The target is an acyl carrier protein from Actinomycetes.

Target sequence: MNDQATQAVVGYLVEAITTRLENVDLPADPVTGDSAFEDLGLDSINLVELALLVERELRVVVTDAQLAEWGTVGAAGAHIAASVTDSSVVPQPANPGGAS

Starting antibody Fv: VH: QVQLVQSGAEVKKPGASVKVSCKASGYTFTNHLMHWVRQAPGQGLEWMGTINLQQDITNYAQKFQGRVSMTRDTSTSTVYMELSSLRYEDTAVYYCARENSPSFEGDRIKLDFGLDYWGQGTLVTVSS VL: QSVLTQPASVSGSPGQSITISCTGTSSDVELYDYVSWYQQHPGKAPKLMIYEVSNRPSGVSSRFSGSKSGNTASLTISGLQAEDEADYYCFSSAGIREYVFGGGTKLTVL

Predicted structure:
Amino acid sequence: MNDQATQAVVGYLVEAITTRLENVDLPADPVTGDSAFEDLGLDSINLVELALLVERELRVVVTDAQLAEWGTVGAAGAHIAASVTDSSVVPQPANPGGAS
Amino acid sequence: QVQLVQSGAEVKKPGASVKVSCKASGYTFTNHLMHWVRQAPGQGLEWMGTINLQQDITNYAQKFQGRVSMTRDTSTSTVYMELSSLRYEDTAVYYCARENSPSFEGDRIKLDFGLDYWGQGTLVTVSS
Amino acid sequence: QSVLTQPASVSGSPGQSITISCTGTSSDVELYDYVSWYQQHPGKAPKLMIYEVSNRPSGVSSRFSGSKSGNTASLTISGLQAEDEADYYCFSSAGIREYVFGGGTKLTVL
Repeated sequence: MNDQATQAVVGYLVEAITTRLENVDLPADPVTGDSAFEDLGLDSINLVELALLVERELRVVVTDAQLAEWGTVGAAGAHIAASVTDSSVVPQPANPGGAS
Repeated sequence: QVQLVQSGAEVKKPGASVKVSCKASGYTFTNHLMHWVRQAPGQGLEWMGTINLQQDITNYAQKFQGRVSMTRDTSTSTVYMELSSLRYEDTAVYYCARENSPSFEGDRIKLDFGLDYWGQGTLVTVSS
Repeated sequence: QSVLTQPASVSGSPGQSITISCTGTSSDVELYDYVSWYQQHPGKAPKLMIYEVSNRPSGVSSRFSGSKSGNTASLTISGLQAEDEADYYCFSSAGIREYVFGGGTKLTVL
């Protein structure tokens, strides 16, 4: 399990939700991994915006429906991190096809 | 050690299709996006599209929508670009180019945007 | 419309510094750090010189540097040398699932 990768992606999602989405009226409490997207007041347009940032910047295609299904920032972070972790071995990446 | 080796030059007639291959080696094939970029004689670089090789999801430049198809074969680590309904203005060198992948430094993500390795190019000539 | 505007040509003498501009929109340049720069000699594939606005890949001379201000990214080449004579392109992710190259700048070393 790569908890650092998950925490890095959760941190990324918190930052994106807090600073990069338009027209969001967030609750006064800090956004954390336990925060549910529904409780943050994110509408479907906000989730599409978030999905597009993840796609461009983390190179993982996700949908607003997947984000909603995962439910929380932490659950989304874990699913996304699994894909990013497969692509993040930089110093000596494995052979094409996932084998070294 | 990272290599992108493209298929050889092609001569095609207007209205035909061409399929250019790009075989990757020296890295984990599905960990990187692959872009296709072309360059007409004496002209600049033109982005055609990208494929997410892990998810098999494509995005094409609007100009090529409906004429371009990008596919992959993970068993051979090969990406293909097919351009149909060829015109004289499609005469160009076609490149595949790998995008860097994001990486982790502790609990932070480095985005690492850039096309770090390029194929040698494939000349496609469209003539009567 | 996503367009990255570069000057068609620039020139400099050996030893001088020159700067090549790449002007886009807020989403192309200002808001995000997506810009990369490529050098292309005649008959060759492009080579990545700068990524993420200002980062240099291993093996690229420290004479090459990148920056941005507002909607304009810049590539600066110091200590200009004859082998720097080439075409230079900026590249960015442009909004919704689109990427764009600048029109290219021919650098002539006089």

Numbering runs sequentially along each chain. The site centres on target E55, R56, E57 and L58 at the end of a helix and the following loop, R59 to V61, with a nonpolar patch around A5, A8, V9 and V84. Every structure and binding effect here is computed, not measured.

## Mutant 1

Should we expect heavy Q54R + N100R + F104I to boost binding?

Prediction: No, expect little change.

The pose shifts, and heavy R54 hydrogen-bonds to the backbone of target S83. Heavy R100 keeps its backbone bond to target R59. The smaller heavy I104 still covers target A5 and A8 but gives up V9 and V84. Gains and losses may cancel, and we keep the starting design.

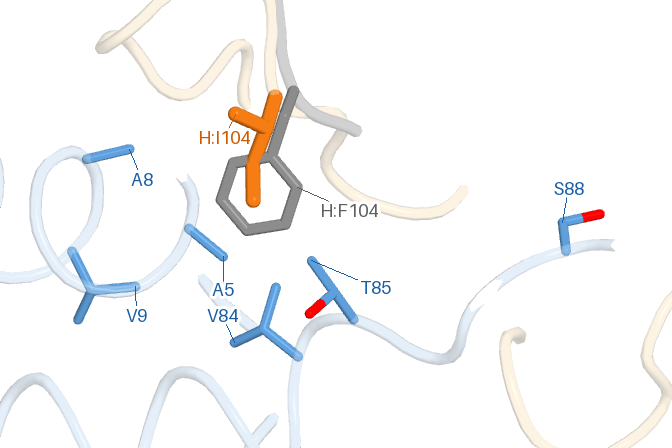
Heavy F104I, with the old side chain gray and the new one orange, is shown with target A5, A8, V9 and V84 in blue. Each close-up shows one of several predicted models, with close polar atoms joined by dashes; only those that persist from model to model count as bonds in the text.

## Mutant 2

Does heavy L33I + L111Y cost us any binding?

Prediction: Yes, binding weakens.

Heavy I33 still rests against target R59. Heavy Y111 lies against target E57 and R59, but the backbone hydrogen bonds from heavy 111 and D112 to R59 disappear. The bulky ring may displace this stretch of CDR-H3.

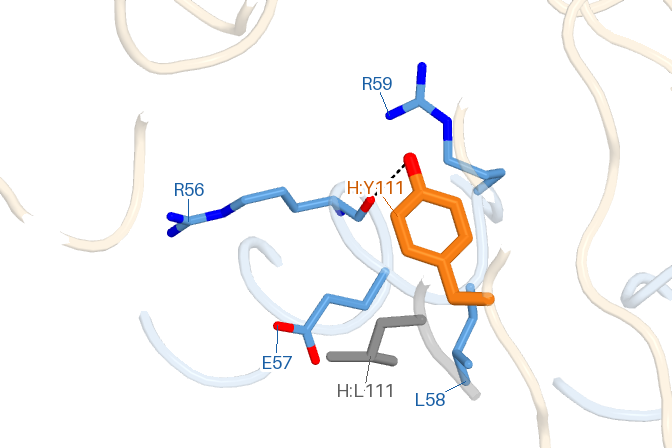
Heavy L111Y is shown with target R56 through R59.

## Mutant 3

Claim: heavy G26T + Y27R + P102L binds about as well as the best design so far. True or false?

Prediction: False; it binds worse.

Neither heavy T26 nor R27 holds the target steadily. Heavy L102 keeps target L58 but trades R59 for V84, and heavy L111 loses its backbone bond to R59. Proline's rigidity may help shape CDR-H3, though the other swaps could contribute.

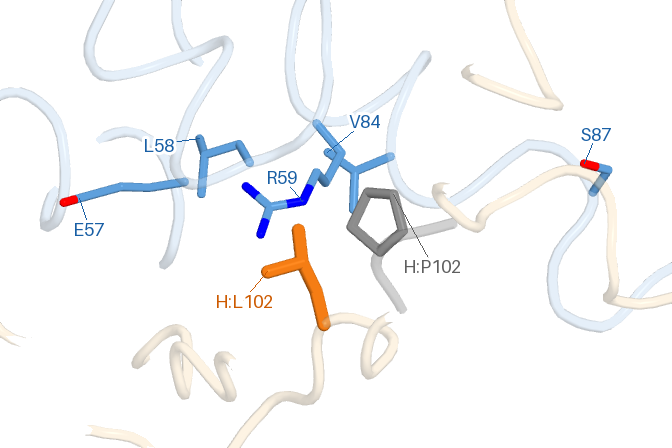
Heavy P102L is shown with target L58, R59 and V84.

## Mutant 4

Statement: heavy F104G + F113Y would impair recognition. True?

Prediction: True, and severely.

Heavy F104 originally covers the target's nonpolar patch, while heavy F113 lies against target R56, E57 and R59. The mutant cannot be placed reliably, so its contacts are unknown. Glycine removes a large hydrophobic surface and loosens the loop, a plausible cause.

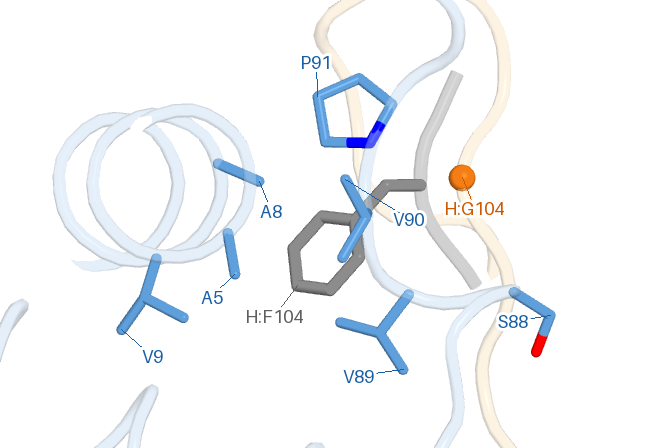
Heavy F104G is shown with target A5, A8 and V9.

## Mutant 5

Should we expect stronger binding from heavy E99A + L111N?

Prediction: No, expect a steep decline.

Heavy E99 forms salt bridges with target R56 and R59, whereas alanine only grazes R59. Heavy N111 stays against target E57 but loses the backbone bond to R59. Taking a countercharge from two arginines is probably expensive.

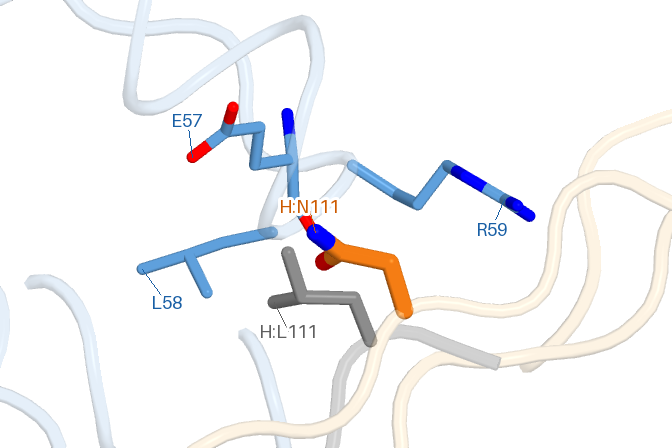
Heavy L111N is shown with target E57, L58 and R59.

## Mutant 6

Do we give up any binding with heavy F29E + L33M?

Prediction: Yes, a great deal.

Heavy M33 meets target R59 as leucine does, and heavy 29 has no lasting contact either way, so the contacts do not explain the loss. This phenylalanine usually points into the antibody, where a charge could distort CDR-H1.

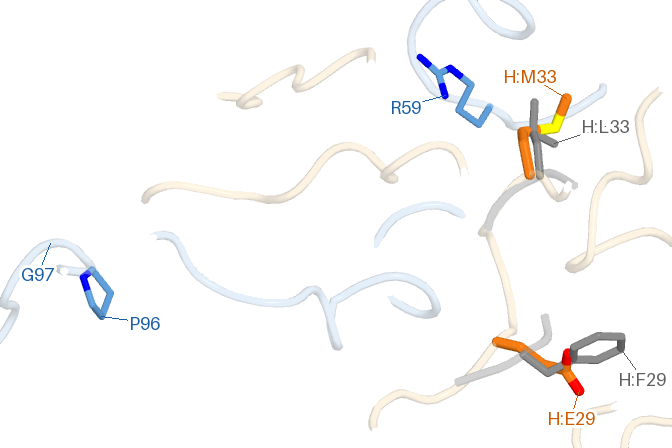
Heavy L33M + F29E is shown with target R59, P96 and G97.

## Mutant 7

Claim: heavy N100R + heavy L111A + light Y99F leaves binding about the same. True or false?

Prediction: False; it binds better.

Heavy R100 and A111 both keep their backbone bonds to target R59, and alanine still reaches target E57. Light F99 stays against target R56 without tyrosine's hydrogen bond. The pose shifts, and heavy D112 and F113 lose contacts, so the gain has no obvious source. Perhaps the small alanine lets the loop settle more comfortably. All three swaps carry forward as the best design so far.

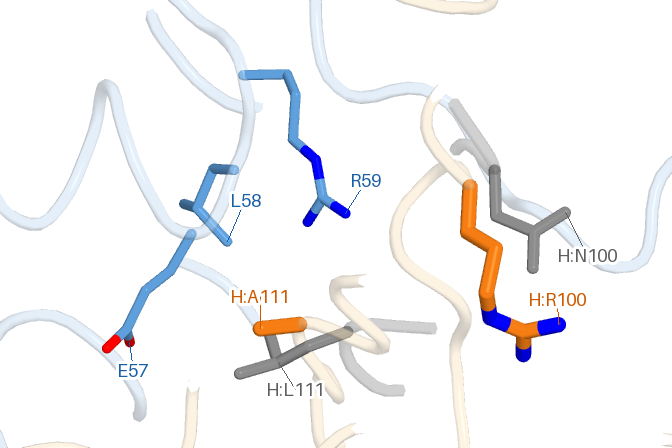
Heavy L111A + N100R is shown with target E57, L58 and R59.

## Mutant 8

Statement: heavy Y27I + heavy N52R + light R97K would impair recognition. True?

Prediction: True, by a wide margin.

Heavy 27 stays off the target. Heavy R52 keeps asparagine's bond to the target R59 backbone and adds a salt bridge to target E55, but light K97 loses its own bridge to E55. In the shifted pose, heavy Q55 and I57 release target V61. The new charge pair apparently cannot repay those losses.

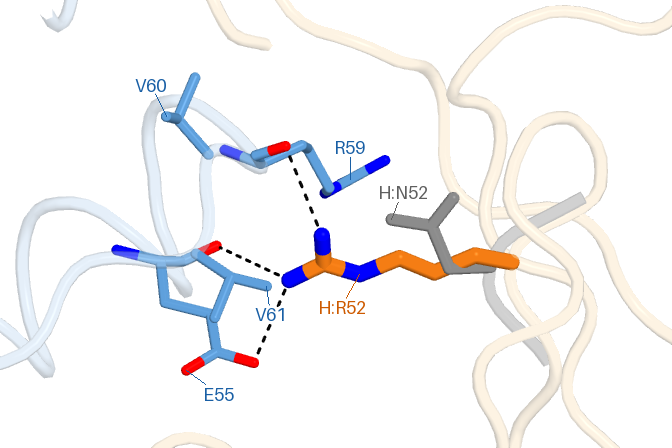
Heavy N52R is shown with target E55, R59 and V61, the old binder overlaid on the new pose.

## Mutant 9

Should we expect heavy L33T + A111L to boost binding?

Prediction: No, expect a large drop.

Heavy T33 no longer reaches target R59. Heavy L111 touches target E57 but lacks the backbone bond to R59, and target R56 loses several partners. The starting design makes that bond with leucine, so size at heavy 111 is unlikely to be the whole story. The short, polar threonine may leave R59 poorly supported.

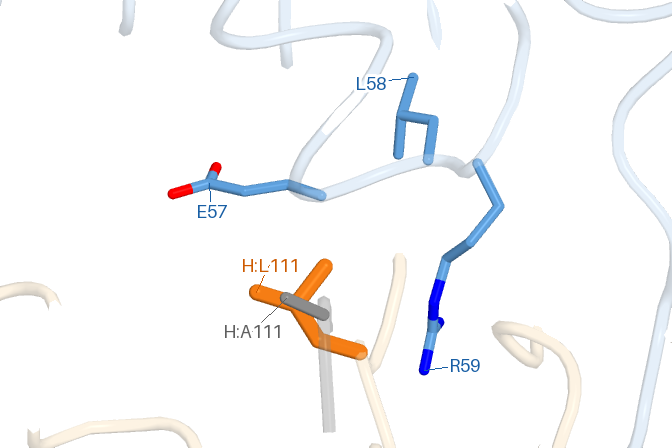
Heavy A111L is shown with target E57, L58 and R59.

## Mutant 10

Does heavy E99Q + light Y34H cost us anything?

Prediction: Yes, much of the binding is lost.

Heavy Q99 has glutamate's shape without its charge, and the salt bridges to target R56 and R59 vanish. Light Y34 lies against target R56 and E57 and hydrogen-bonds to E57, while the shorter histidine only brushes them. Either swap could account for the decline.

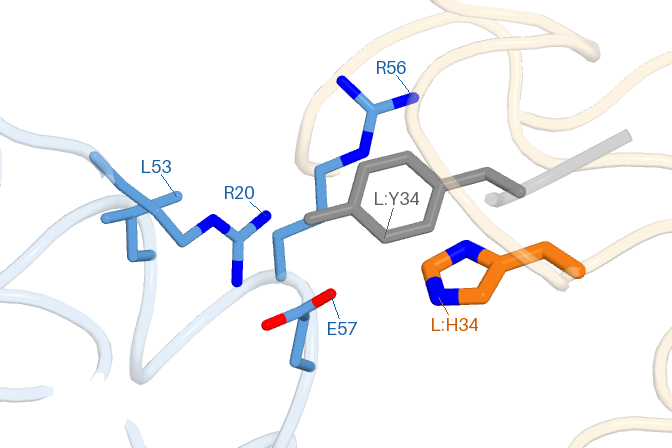
Light Y34H is shown with target R56 and E57.

## Mutant 11

Claim: heavy N31S + light Y34I + light F99Y roughly matches the best design so far. True or false?

Prediction: False; it binds worse.

Heavy S31 preserves the contact with target T85. Light I34, lacking ring and hydroxyl, loses target E57 and scarcely meets R56. The restored light Y99 makes no stable contact, and heavy E99 loses its bridge to R56. Light Y34 may help position that arginine for its other partners.

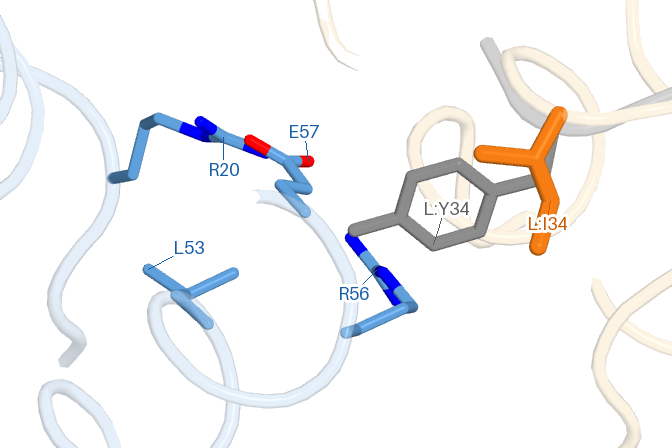
Light Y34I is shown with target L53, R56 and E57.

## Mutant 12

Statement: heavy G26R + E99L + G106S would impair recognition. True?

Prediction: True, recognition suffers badly.

Heavy 26 and 106 have no steady hold on the target before or after. Heavy L99 leans on target R59 but cannot form salt bridges, and heavy A111 loses its backbone bond to R59. Hydrophobic contact seems a poor substitute for charge here.

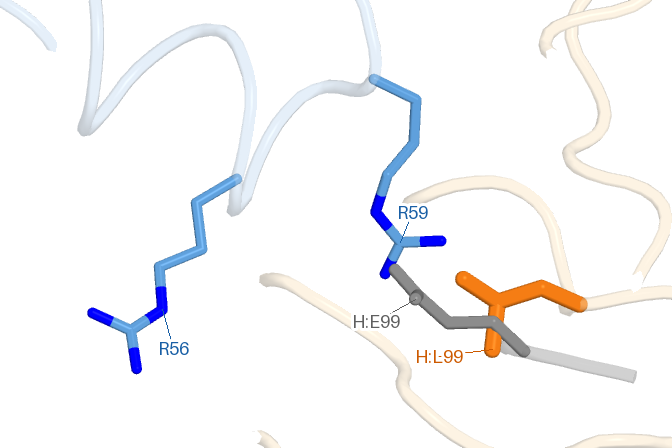
Heavy E99L is shown with target R56 and R59.

## Mutant 13

Should we expect a gain from heavy T28I + E99P + F104Y?

Prediction: No, expect a sharp decline.

Beforehand, heavy T28 is off the interface, heavy E99 pairs with the target arginines, and heavy F104 covers the nonpolar patch. No trustworthy pose emerges afterwards. Proline removes the charge and constrains the backbone, so we cannot pin the result on tyrosine.

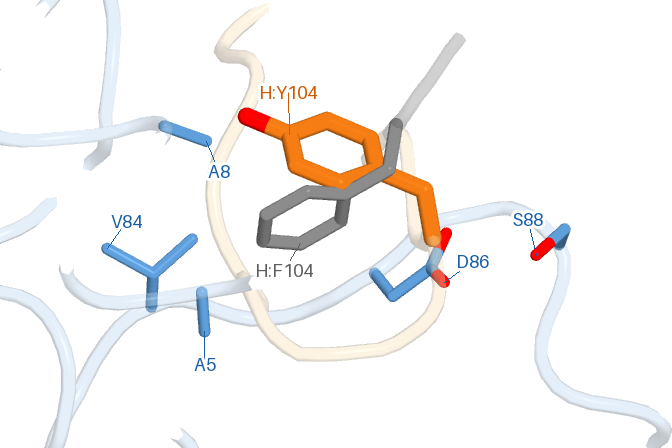
Heavy F104Y is shown with target A5, A8, V84 and D86, the mutant overlaid on the earlier pose.

## Mutant 14

Is there a binding cost to heavy F104H + light Y32V?

Prediction: Yes, a large one.

Heavy H104 keeps target A5 and hydrogen-bonds to Q92, but abandons A8, V84 and D86. Light V32 loses only glancing contacts with target R20 and L53. As the pose moves, bonds to target R56 and R59 also break. Histidine is probably too polar for the patch.

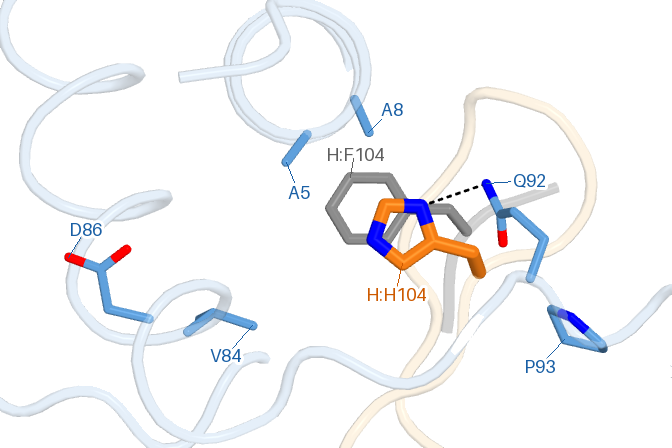
Heavy F104H is shown with target A5, A8, V84 and Q92.

## Mutant 15

Claim: heavy I57F + light F99L leaves binding about the same. True or false?

Prediction: False; it binds better.

Heavy F57 sits on target V61, as isoleucine does, and its broad ring may cover the valine better. Light L99 only skims target R56, suggesting that a ring is dispensable there. Heavy F104 also gains a backbone bond to target D86. We cannot divide the credit, and both swaps join the best design so far.

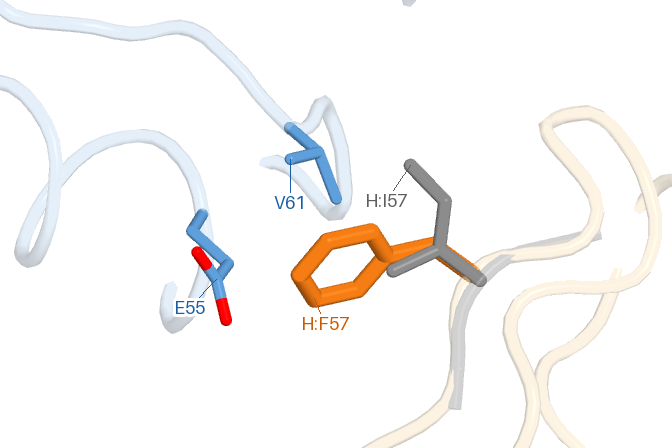
Heavy I57F is shown with target E55 and V61.

## Mutant 16

Statement: heavy L33F + heavy G106P + light Y34L would impair recognition. True?

Prediction: True, and greatly.

Heavy F33 still meets target R59, but heavy N52 loses its bond to that residue's backbone, perhaps through crowding. Heavy P106 gives up a faint contact with target Q4. Light L34 retains target R56 but loses E57, having no hydroxyl to offer the carboxylate.

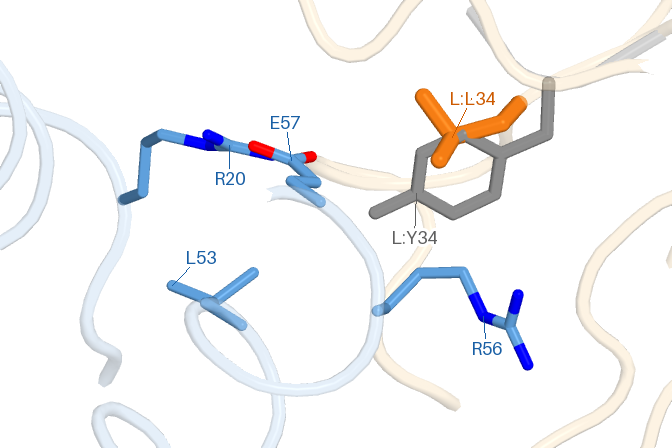
Light Y34L is shown with target R56 and E57.

## Mutant 17

Should we expect heavy F104Q + light Y34H + light I96M to boost binding?

Prediction: No, expect a large decline.

Light M96 preserves the contact with target L52. Light H34 keeps a hydrogen bond to target E57 but loses R56. Heavy Q104 retains only target A8, losing A5, V84 and the backbone bonds to D86 and S88. Again, a polar side chain seems ill suited to the patch.

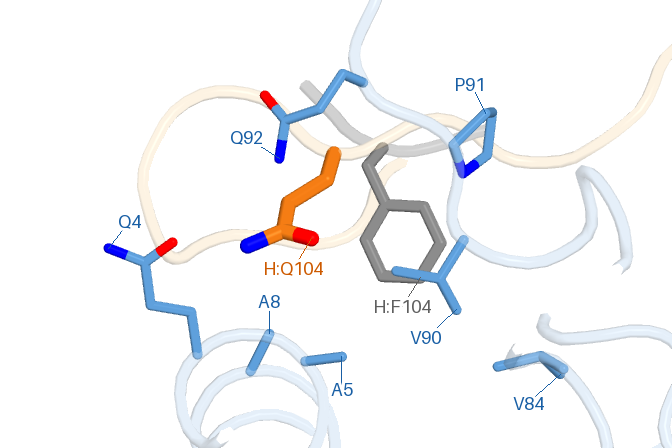
Heavy F104Q is shown with target A5, A8 and V84.

## What does this target want?

The best design overall is mutant 15, predicted to bind better than the start. Relative to the start, it carries heavy I57F + heavy N100R + heavy L111A + light Y99L.

Final sequence: VH: QVQLVQSGAEVKKPGASVKVSCKASGYTFTNHLMHWVRQAPGQGLEWMGTINLQQDFTNYAQKFQGRVSMTRDTSTSTVYMELSSLRYEDTAVYYCARERSPSFEGDRIKADFGLDYWGQGTLVTVSS VL: QSVLTQPASVSGSPGQSITISCTGTSSDVELYDYVSWYQQHPGKAPKLMIYEVSNRPSGVSSRFSGSKSGNTASLTISGLQAEDEADYYCFSSAGIRELVFGGGTKLTVL

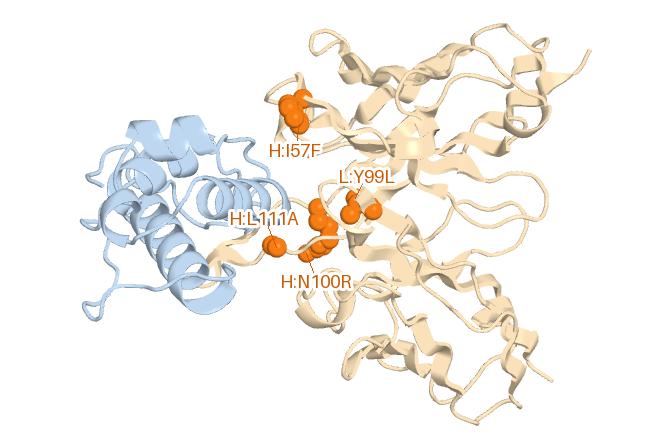
The final complex shows the target in pale blue and the binder in pale orange, with side chains that differ from the start as orange spheres.

Because the swaps come in groups, each lesson is an inference. Around target R56 and R59, the predictions favor a negative charge at heavy 99, which bridges to R59 in the final design. They also favor leucine at heavy 33, proline at heavy 102, and a CDR-H3 whose backbone bonds to R59 from heavy 100 and 111, where arginine and a small alanine serve well.

On the target helix, they favor tyrosine at light 34, with a ring against R56 and a hydrogen bond to E57, and arginine at light 97 for E55. On the nonpolar surfaces, they favor phenylalanine at heavy 104 over target A5, A8 and V84, and a large hydrophobe at heavy 57 over target V61.

They disfavor neutralizing heavy 99, replacing light Y34, putting a tiny or polar residue at heavy 104, or crowding target R59. Even a residue away from the interface, such as heavy F29, is best kept when it may hold a loop in shape.